# An antibody Fv against a Clostridioides difficile sigma factor

The starting design is an antibody Fv that sits across two stretches of an RNA polymerase sigma factor from Clostridioides difficile. All structures here, and all gains, losses and ties, are computed estimates rather than measurements.

Target: MLIYLAIIDSKEERIKFEEIYIKYKKLMFYVANQILKDDVLAEDAVHSSFFKIIDNLDKVNDVNSPKTKGFVVIIVKRISINIYNRRKKEEIVILMMITIIQLFRFID

Starting design: VH: QVQLQQSGGGSVKPGGSLKLSCSASGFTVSDYTMSWVRQTPEKRLEWVASMSTDGETYYPDTVKGRFTISRDTVKNIVYLQMSSLRSEDTAMYYCVRSDRKTAYWGQGTTVTVSS VL: DVLLTQTPLSLPVSLGEQASISCRSSQSLGEILAPFLLEWYLQKPGQSPKLLIYKASSRASGVPDRFSGSGSGTDFTLKISRVEAEDLGIYYCFQKLHLRQTFGGGTKLEIK

Structure prediction before any mutation:
């Protein structure tokens, strides 16, 4: 939590963010892990999601509202999907490199 | 309307002391990070002190141990106590309220340290 | 501490021309944190500095859209698409990594 508070300069926004963090951290991790199925990547997604939430704190009025819950879930889902897609792209590149290496083995 | 009105500058000999004041209106000084930034005669800007909303203070090594930021939440004033002043401390000193999307700067207070 | 190096130190320009100012940091500000750490200020003659750009690329309230900021990591750029007389002054980049605030050395934008 300290790293997030270091970039929040107002007392009002610090209080709002602390409430969001306490209320939604576990839900955010659950949502991220349902997409990523990797605890390390899910923690990274939650971490990045909190920075995106800080950037949009002025859009949060009532931390306990269904609107705020939906907002938090949308952010963590989007970031998790982006991480998932990047990992899939990297797997494709690795498979392409393996295929190229196998082709070179036939050229002897 | 957010305003920062500064006072307390002047001329002092090396080794001397000054206390700068920054009177805030339109907000409470304990609700925001407050900072002091100085501008040298060469027009370089240097951060010299900050105080967070919870009262934690931060200083660069160049002034640490010589400068102290403080606040009076009843009068709504931020102070910079400067001691052991050196010629290189000669500058225009600004009080600054930080925010994520805005910044408010006082009008500046001149401090001159010379023999 | 993070050193910010601005180039050029002086930028003579004709009204209506584009201006480009560079700010390079001695340490990476990162991809995720850089938006929160990097700002641009303009100080007009006889005035206090005023915020132009926050989060590396977001314009502060009342700043015309001819100003744009970009960059990440170590390299950041401020562009002015069509310089006007009111844009003249000294431009500073600014960062606050680890609560240690640093300004660039400044770039003076002036008429040719």
């Amino acid at each position: 939590m300290l790293i997030y508070l270091a970039i929040i300069d107002s007392k009002e926004e610090r209080i709002k963010f602390e409430e969001i963090y306490i209320k939604y951290k576990k839900l955010m991790f659950y949502v991220a892990n349902q997409i990523l199925k990797d605890d390390v990547l899910a923690e990274d997604a939650v971490h990045s999601s909190f920075f995106k939430i800080i950037d949009n704190l002025d859009k949060v009025n009532d931390v306990n509202s269904p609107k705020t819950k939906g907002f938090v879930v949308i952010i963590v889902k989007r970031i998790s999907i982006n991480i998932y897609n990047r990992r899939k792209k990297e797997e494709i590149v690795i498979l392409m490199m393996i295929t190229i290496i196998q082709l070179f083995r036939f050229i002897d | 309307q957010v305003q920062l009105q500064q006072s307390g500058g002047g001329s002092v000999k090396p080794g001397g002391s000054l206390k700068l004041s920054c009177s805030a209106s339109g907000f409470t000084v304990s609700d925001y990070t407050m900072s002091w930034v100085r501008q040298t005669p060469e027009k370089r800007l240097e951060w010299v002190a900050s105080m967070s909303t919870d009262g934690e203070t931060y200083y660069p090594d160049t002034v640490k141990g010589r400068f102290t930021i403080s606040r009076d939440t009843v009068k709504n004033i931020v102070y910079l106590q400067m001691s052991s002043l050196r010629s290189e401390d000669t500058a225009m000193y600004y009080c600054v309220r930080s925010d994520r999307k805005t910044a408010y700067w006082g009008q500046g207070t001149t401090v001159t340290v010379s023999s | 501490d993070v050193l910010l190096t601005q180039t050029p130190l002086s930028l003579p320009v004709s009204l209506g021309e584009q201006a480009s100012i560079s700010c390079r940091s001695s340490q990476s500000l990162g991809e995720i944190l850089a938006p929160f750490l990097l700002e641009w200020y303009l100080q007009k003659p006889g005035q206090s500095p005023k915020l132009l750009i926050y989060k590396a690329s977001s314009r502060a309230s009342g700043v015309p859209d001819r100003f744009s900021g970009s960059g990440s990591g170590t390299d950041f750029t401020l562009k002015i698409s069509r310089v006007e007389a009111e844009d003249l002054g000294i431009y500073y980049c600014f960062q606050k990594l680890h609560l240690r605030q640093t300004f660039g050395g400044g770039t003076k934008l002036e008429i040719k």

Numbering runs sequentially along each chain, and binder residues are labelled VH or VL. VH Asp31 and Thr33 make backbone hydrogen bonds to target Lys11 and Asp9, and VL Lys96 forms a salt bridge with Asp9. VH Arg100, VH Lys101 and VL Lys55 pair with target Glu13, Asp58 and Asp55, respectively. VL Ile32, Leu33 and Phe36 gather around target Phe51. Each step is judged against the reference, the best design so far.

## 1. VH Ser98Arg and VL His98Asn

My read on VH Ser98Arg with VL His98Asn is probably no real difference in predicted affinity. The arginine only grazes target Asp9, where serine rested against it, and neither residue at VL 98 holds a steady contact. VL Ile32 leaves target Phe51, and VL Lys96 loses its salt bridge. The starting design remains the reference.

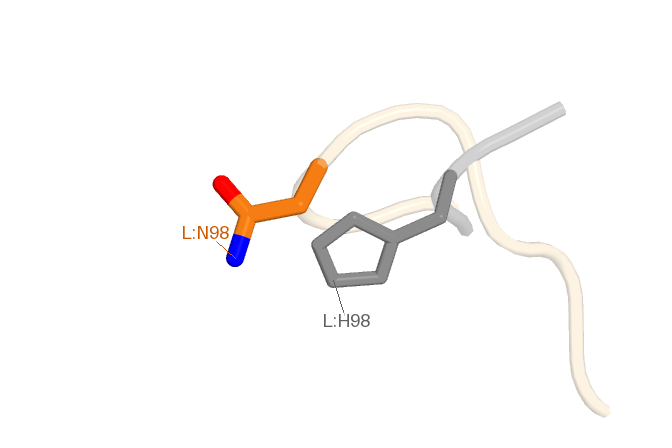
VL His98Asn, with no target residue near enough to draw; close-ups show old side chains in gray, new ones in orange and target residues in blue. Each close-up shows one of several predicted models, with close polar atoms joined by dashes; the text counts only contacts that most of the models share.

## 2. VH Ser98Arg with VL Ile32Glu, Phe36His and His98Asn

The variant combining VH Ser98Arg with VL Ile32Glu, Phe36His and His98Asn is predicted to bind more strongly than the reference. VL Glu32 trades target Phe51 for Ser48, a suitably polar neighbor. VL His36 keeps a ring against target Ile7 and Phe51 but leaves Asp55. VH Arg98 rests against target Asp9, while VH Arg100 and VL Lys96 reach Ile7.

Comparison with step 1 points to VL 32 and 36, without separating them. All four substitutions carry forward.

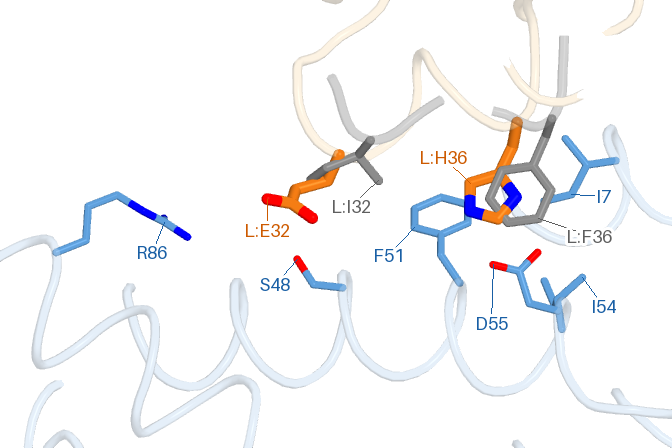
VL Phe36His and Ile32Glu, with target Ile7, Ser48, Phe51, Ile54, Asp55 and Arg86.

## 3. VH Tyr58Asp and VL Gly30Asp

VH Tyr58Asp with VL Gly30Asp is expected to strengthen the complex. VH 58 has no steady contact before or after, but VL Asp30 lies against target His47 and hydrogen-bonds to it, which glycine did not. VL Glu32 and Asn98 also reach target Phe51 and Ala6, while some contacts elsewhere lapse, including the salt bridge from VH Asp54 to target Arg14. The His47 bond is a plausible but untested explanation. Both aspartates join the reference.

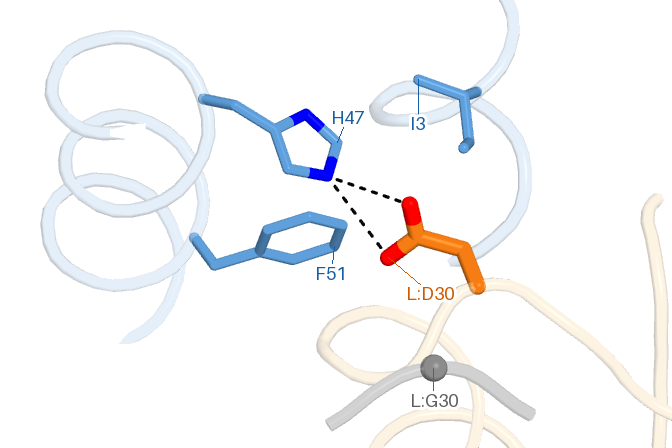
VL Gly30Asp, with target Ile3, His47 and Phe51.

## 4. VH Thr33Leu and VL Leu33Gly

Introduced into the reference, VH Thr33Leu and VL Leu33Gly produce a large loss in predicted binding. VH Leu33 keeps the backbone bond and packing at target Asp9. VL Gly33, however, has no side chain to cover target Ile3 and Phe51, and neighboring VL Asp30 and Glu32 lose contacts too. I suspect the leucine anchors that loop, though the VH substitution may also cost something. Neither is kept.

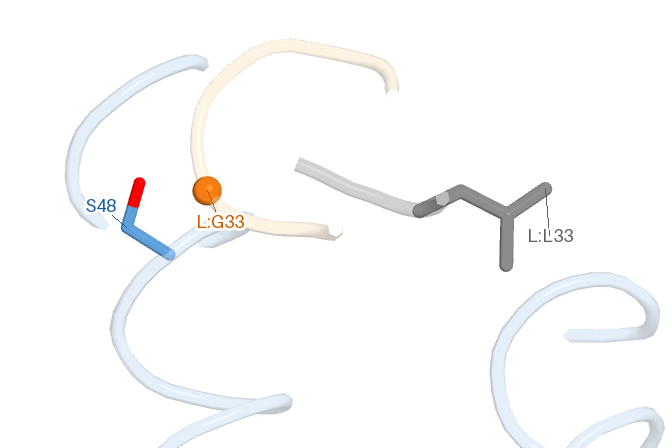
VL Leu33Gly near target Ser48, with the old binder laid onto the new pose.

## 5. VH Tyr32Leu and VL Lys96Pro

VH Tyr32Leu with VL Lys96Pro sharply weakens predicted binding. The tyrosine lay against target Ser10 and the lysine paired with Asp9, but the variant cannot be placed reliably, so its contacts are unknown. Losing the ring, losing the charge or constraining the loop with proline could each contribute. The reference stands.

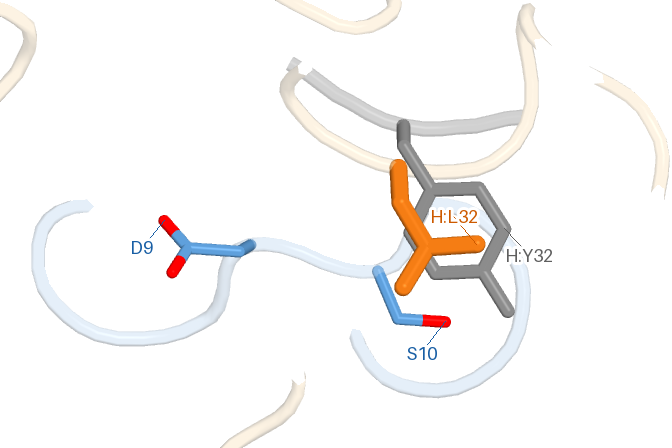
VH Tyr32Leu, with target Asp9 and Ser10.

## 6. VL Gln101Met

In the VL Gln101Met variant, the modelled interaction is strengthened. Neither residue touches the target steadily, so the contacts do not explain the gain. The methionine carries forward.

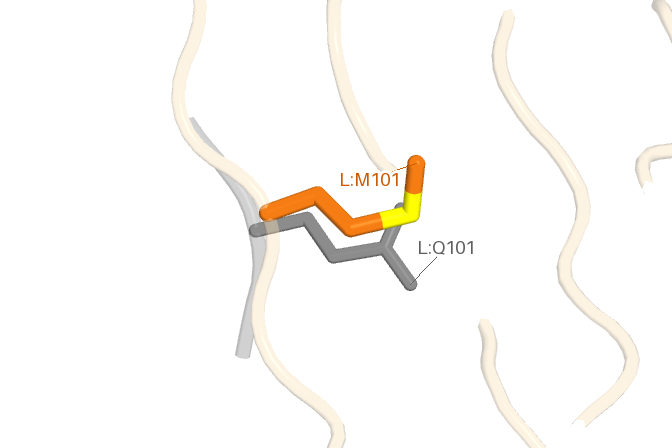
VL Gln101Met, with no target residue close enough to show.

## 7. VH Ser30Arg and Arg100Leu

I read VH Ser30Arg with Arg100Leu as a probable large drop in predicted affinity. VH Arg100 lies along target Ile7, Ile8 and Ile54, forms a salt bridge with Glu13 and hydrogen-bonds to the Ile54 backbone. Leucine retains only the packing on Ile7 and Ile54. Meanwhile VH Arg30 puts positive charge near target Lys11, which serine merely brushed. Both changes look unfavorable, despite a new bond from VL His36 to target Asp55, and both are dropped.

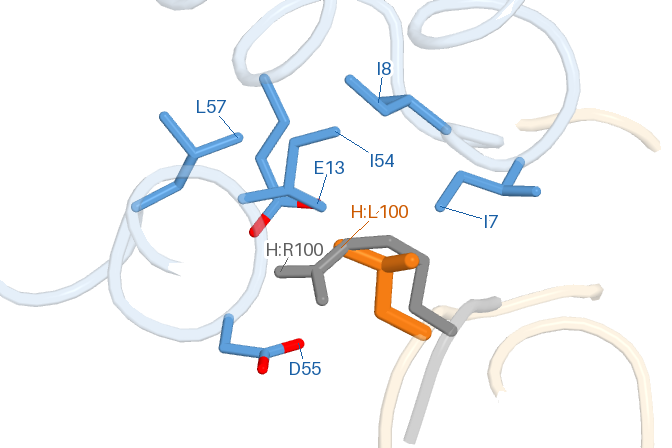
VH Arg100Leu, with target Ile7, Ile8, Glu13, Ile54, Asp55 and Leu57.

## 8. VH Thr33Pro

The VH Thr33Pro variant is predicted to bind far more weakly than the reference. By now the threonine bonds to the backbone of target Asp9 through both its main chain and its side chain. Proline has neither an amide hydrogen nor a hydroxyl, and only the packing survives, which likely explains the loss. VH Arg98 also loses packing on Asp9, and VL Asn98 leaves target Ala6. Threonine stays.

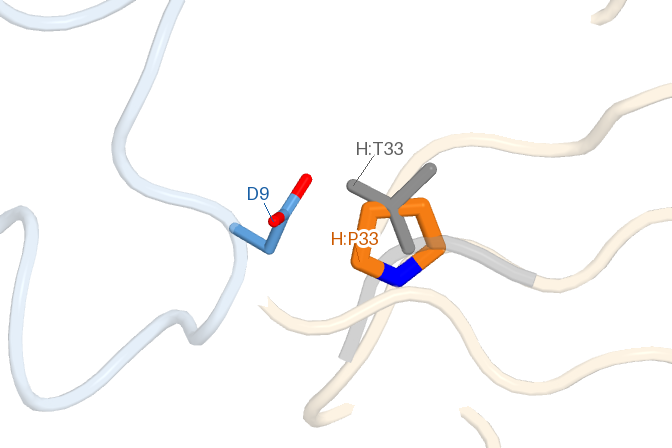
VH Thr33Pro beside target Asp9.

## 9. VH Arg100Glu and VL Asn98Gly

VH Arg100Glu with VL Asn98Gly is expected to weaken the complex severely. No dependable pose emerges. In the old arrangement, glutamate would face target Glu13 with the same charge, and glycine would remove a side chain from a residue that packs and backbone-bonds at target Ala6. Repulsion is a reasonable guess, but the effects cannot be separated. Neither is kept.

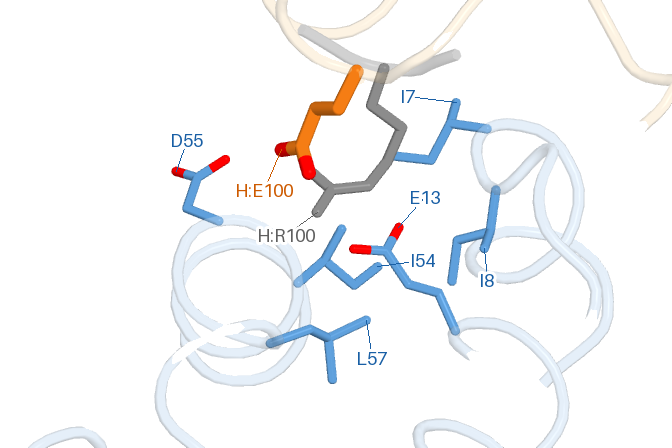
VH Arg100Glu laid onto the earlier pose, with target Ile7, Ile8, Glu13, Ile54, Asp55 and Leu57.

## 10. VH Arg98Gly and VL Asn98His

Placed in the reference, VH Arg98Gly and VL Asn98His produce a loss in computed binding. Glycine gives up the salt bridge that the arginine now makes with target Asp9. VL His98 keeps the backbone bond to target Ala6 but loses the packing. New contacts from VH Asp99 to Asp9 and VL Leu97 to Ala6 apparently do not compensate, so the reference is unchanged.

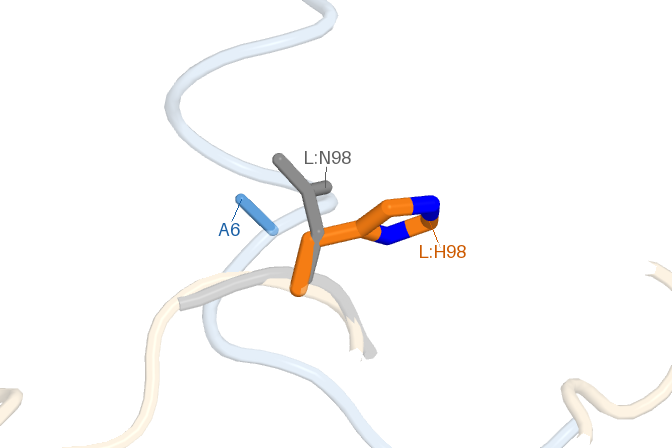
VL Asn98His beside target Ala6.

## 11. VH Arg98Lys

VH Arg98Lys greatly weakens predicted binding. The arginine packs and pairs with target Asp9, whereas the lysine variant has no trustworthy pose. Charge alone seems insufficient, and the reach and flat guanidinium of arginine may suit this site. That does not explain why glycine, in its paired test, fared less badly. Arginine stays.

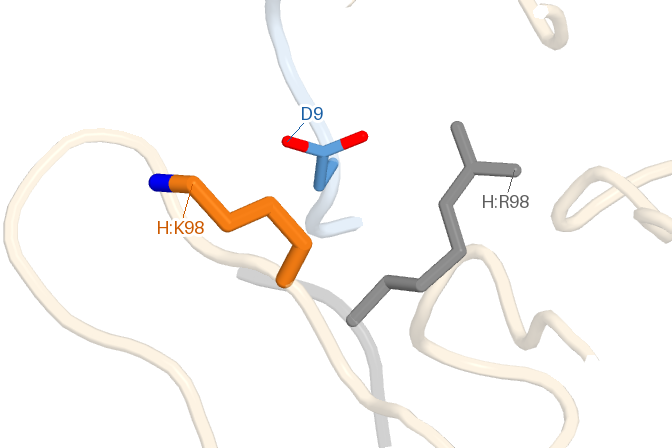
VH Arg98Lys beside target Asp9.

## 12. VH Asp31Glu and VL His36Met

With VH Asp31Glu and VL His36Met, the modelled interaction is essentially preserved. VH 31 bonds to target Lys11 through its backbone, which glutamate does equally well. VL Met36 covers target Ile7 and Phe51 as histidine did, suggesting that a ring is optional. With no clear gain, the reference stands.

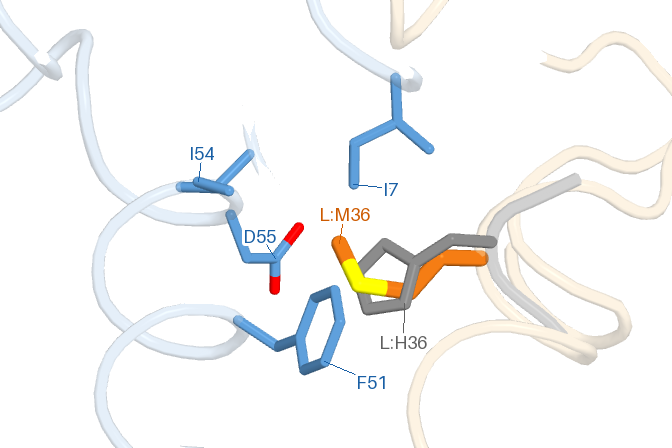
VL His36Met, with target Ile7, Phe51, Ile54 and Asp55.

## 13. VL Leu37Ile and Leu97Met

My read on VL Leu37Ile with Leu97Met is a probable gain in predicted affinity. Before and after, VL 37 only skims target Ile7 and VL 97 only skims Ala6. VL Glu32 gains a hydrogen bond to target Ser48, so a subtle loop adjustment is possible, but the direct contacts explain little. Both substitutions carry forward.

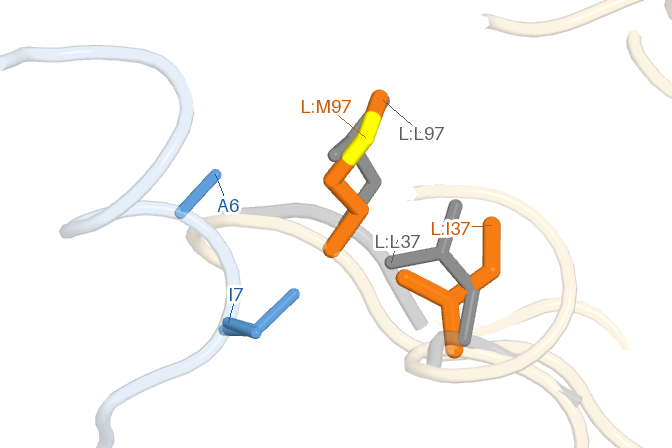
VL Leu37Ile and Leu97Met, with target Ala6 and Ile7.

## 14. VH Thr33Arg and Thr53Tyr

The variant with VH Thr33Arg and Thr53Tyr is expected to bind much more weakly than the reference. Yet VH Arg33 keeps the main-chain bond to target Asp9, adds a salt bridge there and bonds to the backbone of Leu5, Ala6 and Ile8. VH Tyr53 spreads from target Lys11 onto Asp9, Ser10 and Arg14. These richer contacts do not explain the loss, though the bulk may be hard to accommodate. Both threonines stay.

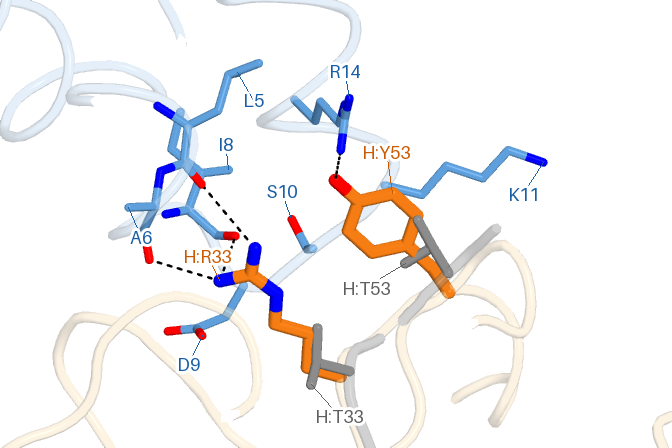
VH Thr53Tyr and Thr33Arg, with target Leu5, Ala6, Ile8, Asp9, Ser10, Lys11 and Arg14.

## 15. VH Tyr32Arg and VL Leu33Val

VH Tyr32Arg with VL Leu33Val is expected to weaken the complex. VH Arg32 adds a hydrogen bond to the existing contact with target Ser10, and VL Val33 still meets Ile3 and Phe51. However, VH Thr33 loses its side-chain bond to target Asp9, and VH Arg100 slips off Ile7. Those indirect losses may outweigh the gains. Neither substitution is kept.

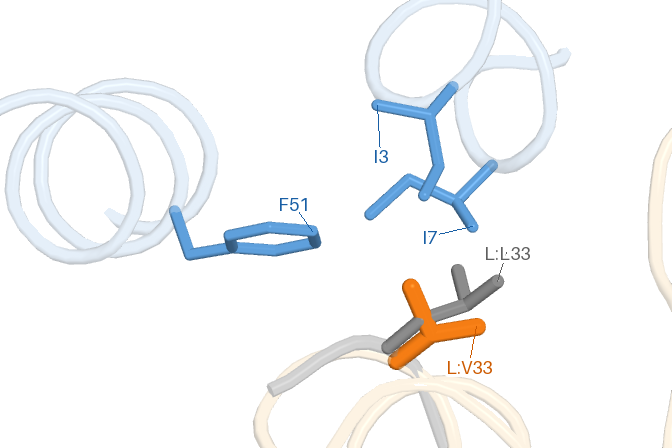
VL Leu33Val, with target Ile3, Ile7 and Phe51.

## What the target wants

The best design comes from step 13. It has a confidently modelled interface and is predicted to bind far better than the start. It carries VH Tyr58Asp and Ser98Arg, with VL Gly30Asp, Ile32Glu, Phe36His, Leu37Ile, Leu97Met, His98Asn and Gln101Met.

Final design: VH: QVQLQQSGGGSVKPGGSLKLSCSASGFTVSDYTMSWVRQTPEKRLEWVASMSTDGETDYPDTVKGRFTISRDTVKNIVYLQMSSLRSEDTAMYYCVRRDRKTAYWGQGTTVTVSS VL: DVLLTQTPLSLPVSLGEQASISCRSSQSLDEELAPHILEWYLQKPGQSPKLLIYKASSRASGVPDRFSGSGSGTDFTLKISRVEAEDLGIYYCFQKMNLRMTFGGGTKLEIK

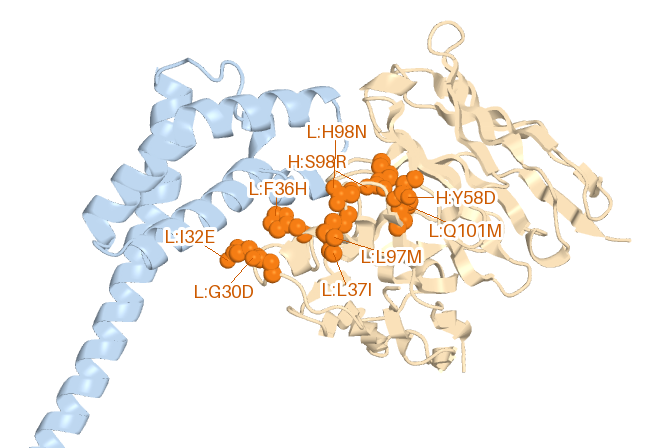
The final complex, with the target in pale blue, the binder in pale orange and side chains that differ from the start as orange spheres.

The predictions favor a binder that grips the target loop around Asp9. VH Thr33 offers a small hydroxyl side chain and a free backbone amide, VH Arg98 and VL Lys96 supply positive charge, and VH Tyr32 covers target Ser10. On either side, VH 31 and VL Asn98 make backbone bonds to target Lys11 and Ala6. VH Arg100 both lies along the target isoleucines and pairs with Glu13, while VL Lys55 and VH Lys101 meet target Asp55 and Asp58.

At the hydrophobic patch of target Ile3, Ile7 and Phe51, the models favor leucine at VL 33 and accept histidine or methionine at VL 36. Beside it, VL Asp30 and Glu32 suit the polar target residues His47 and Ser48.

The predictions argue most directly against proline at VH 33 and lysine at VH 98. Paired substitutions also caution against enlarging VH 33, replacing VH Arg100 or Tyr32, shrinking VL Leu33, and putting proline at VL 96, even where a change adds contacts.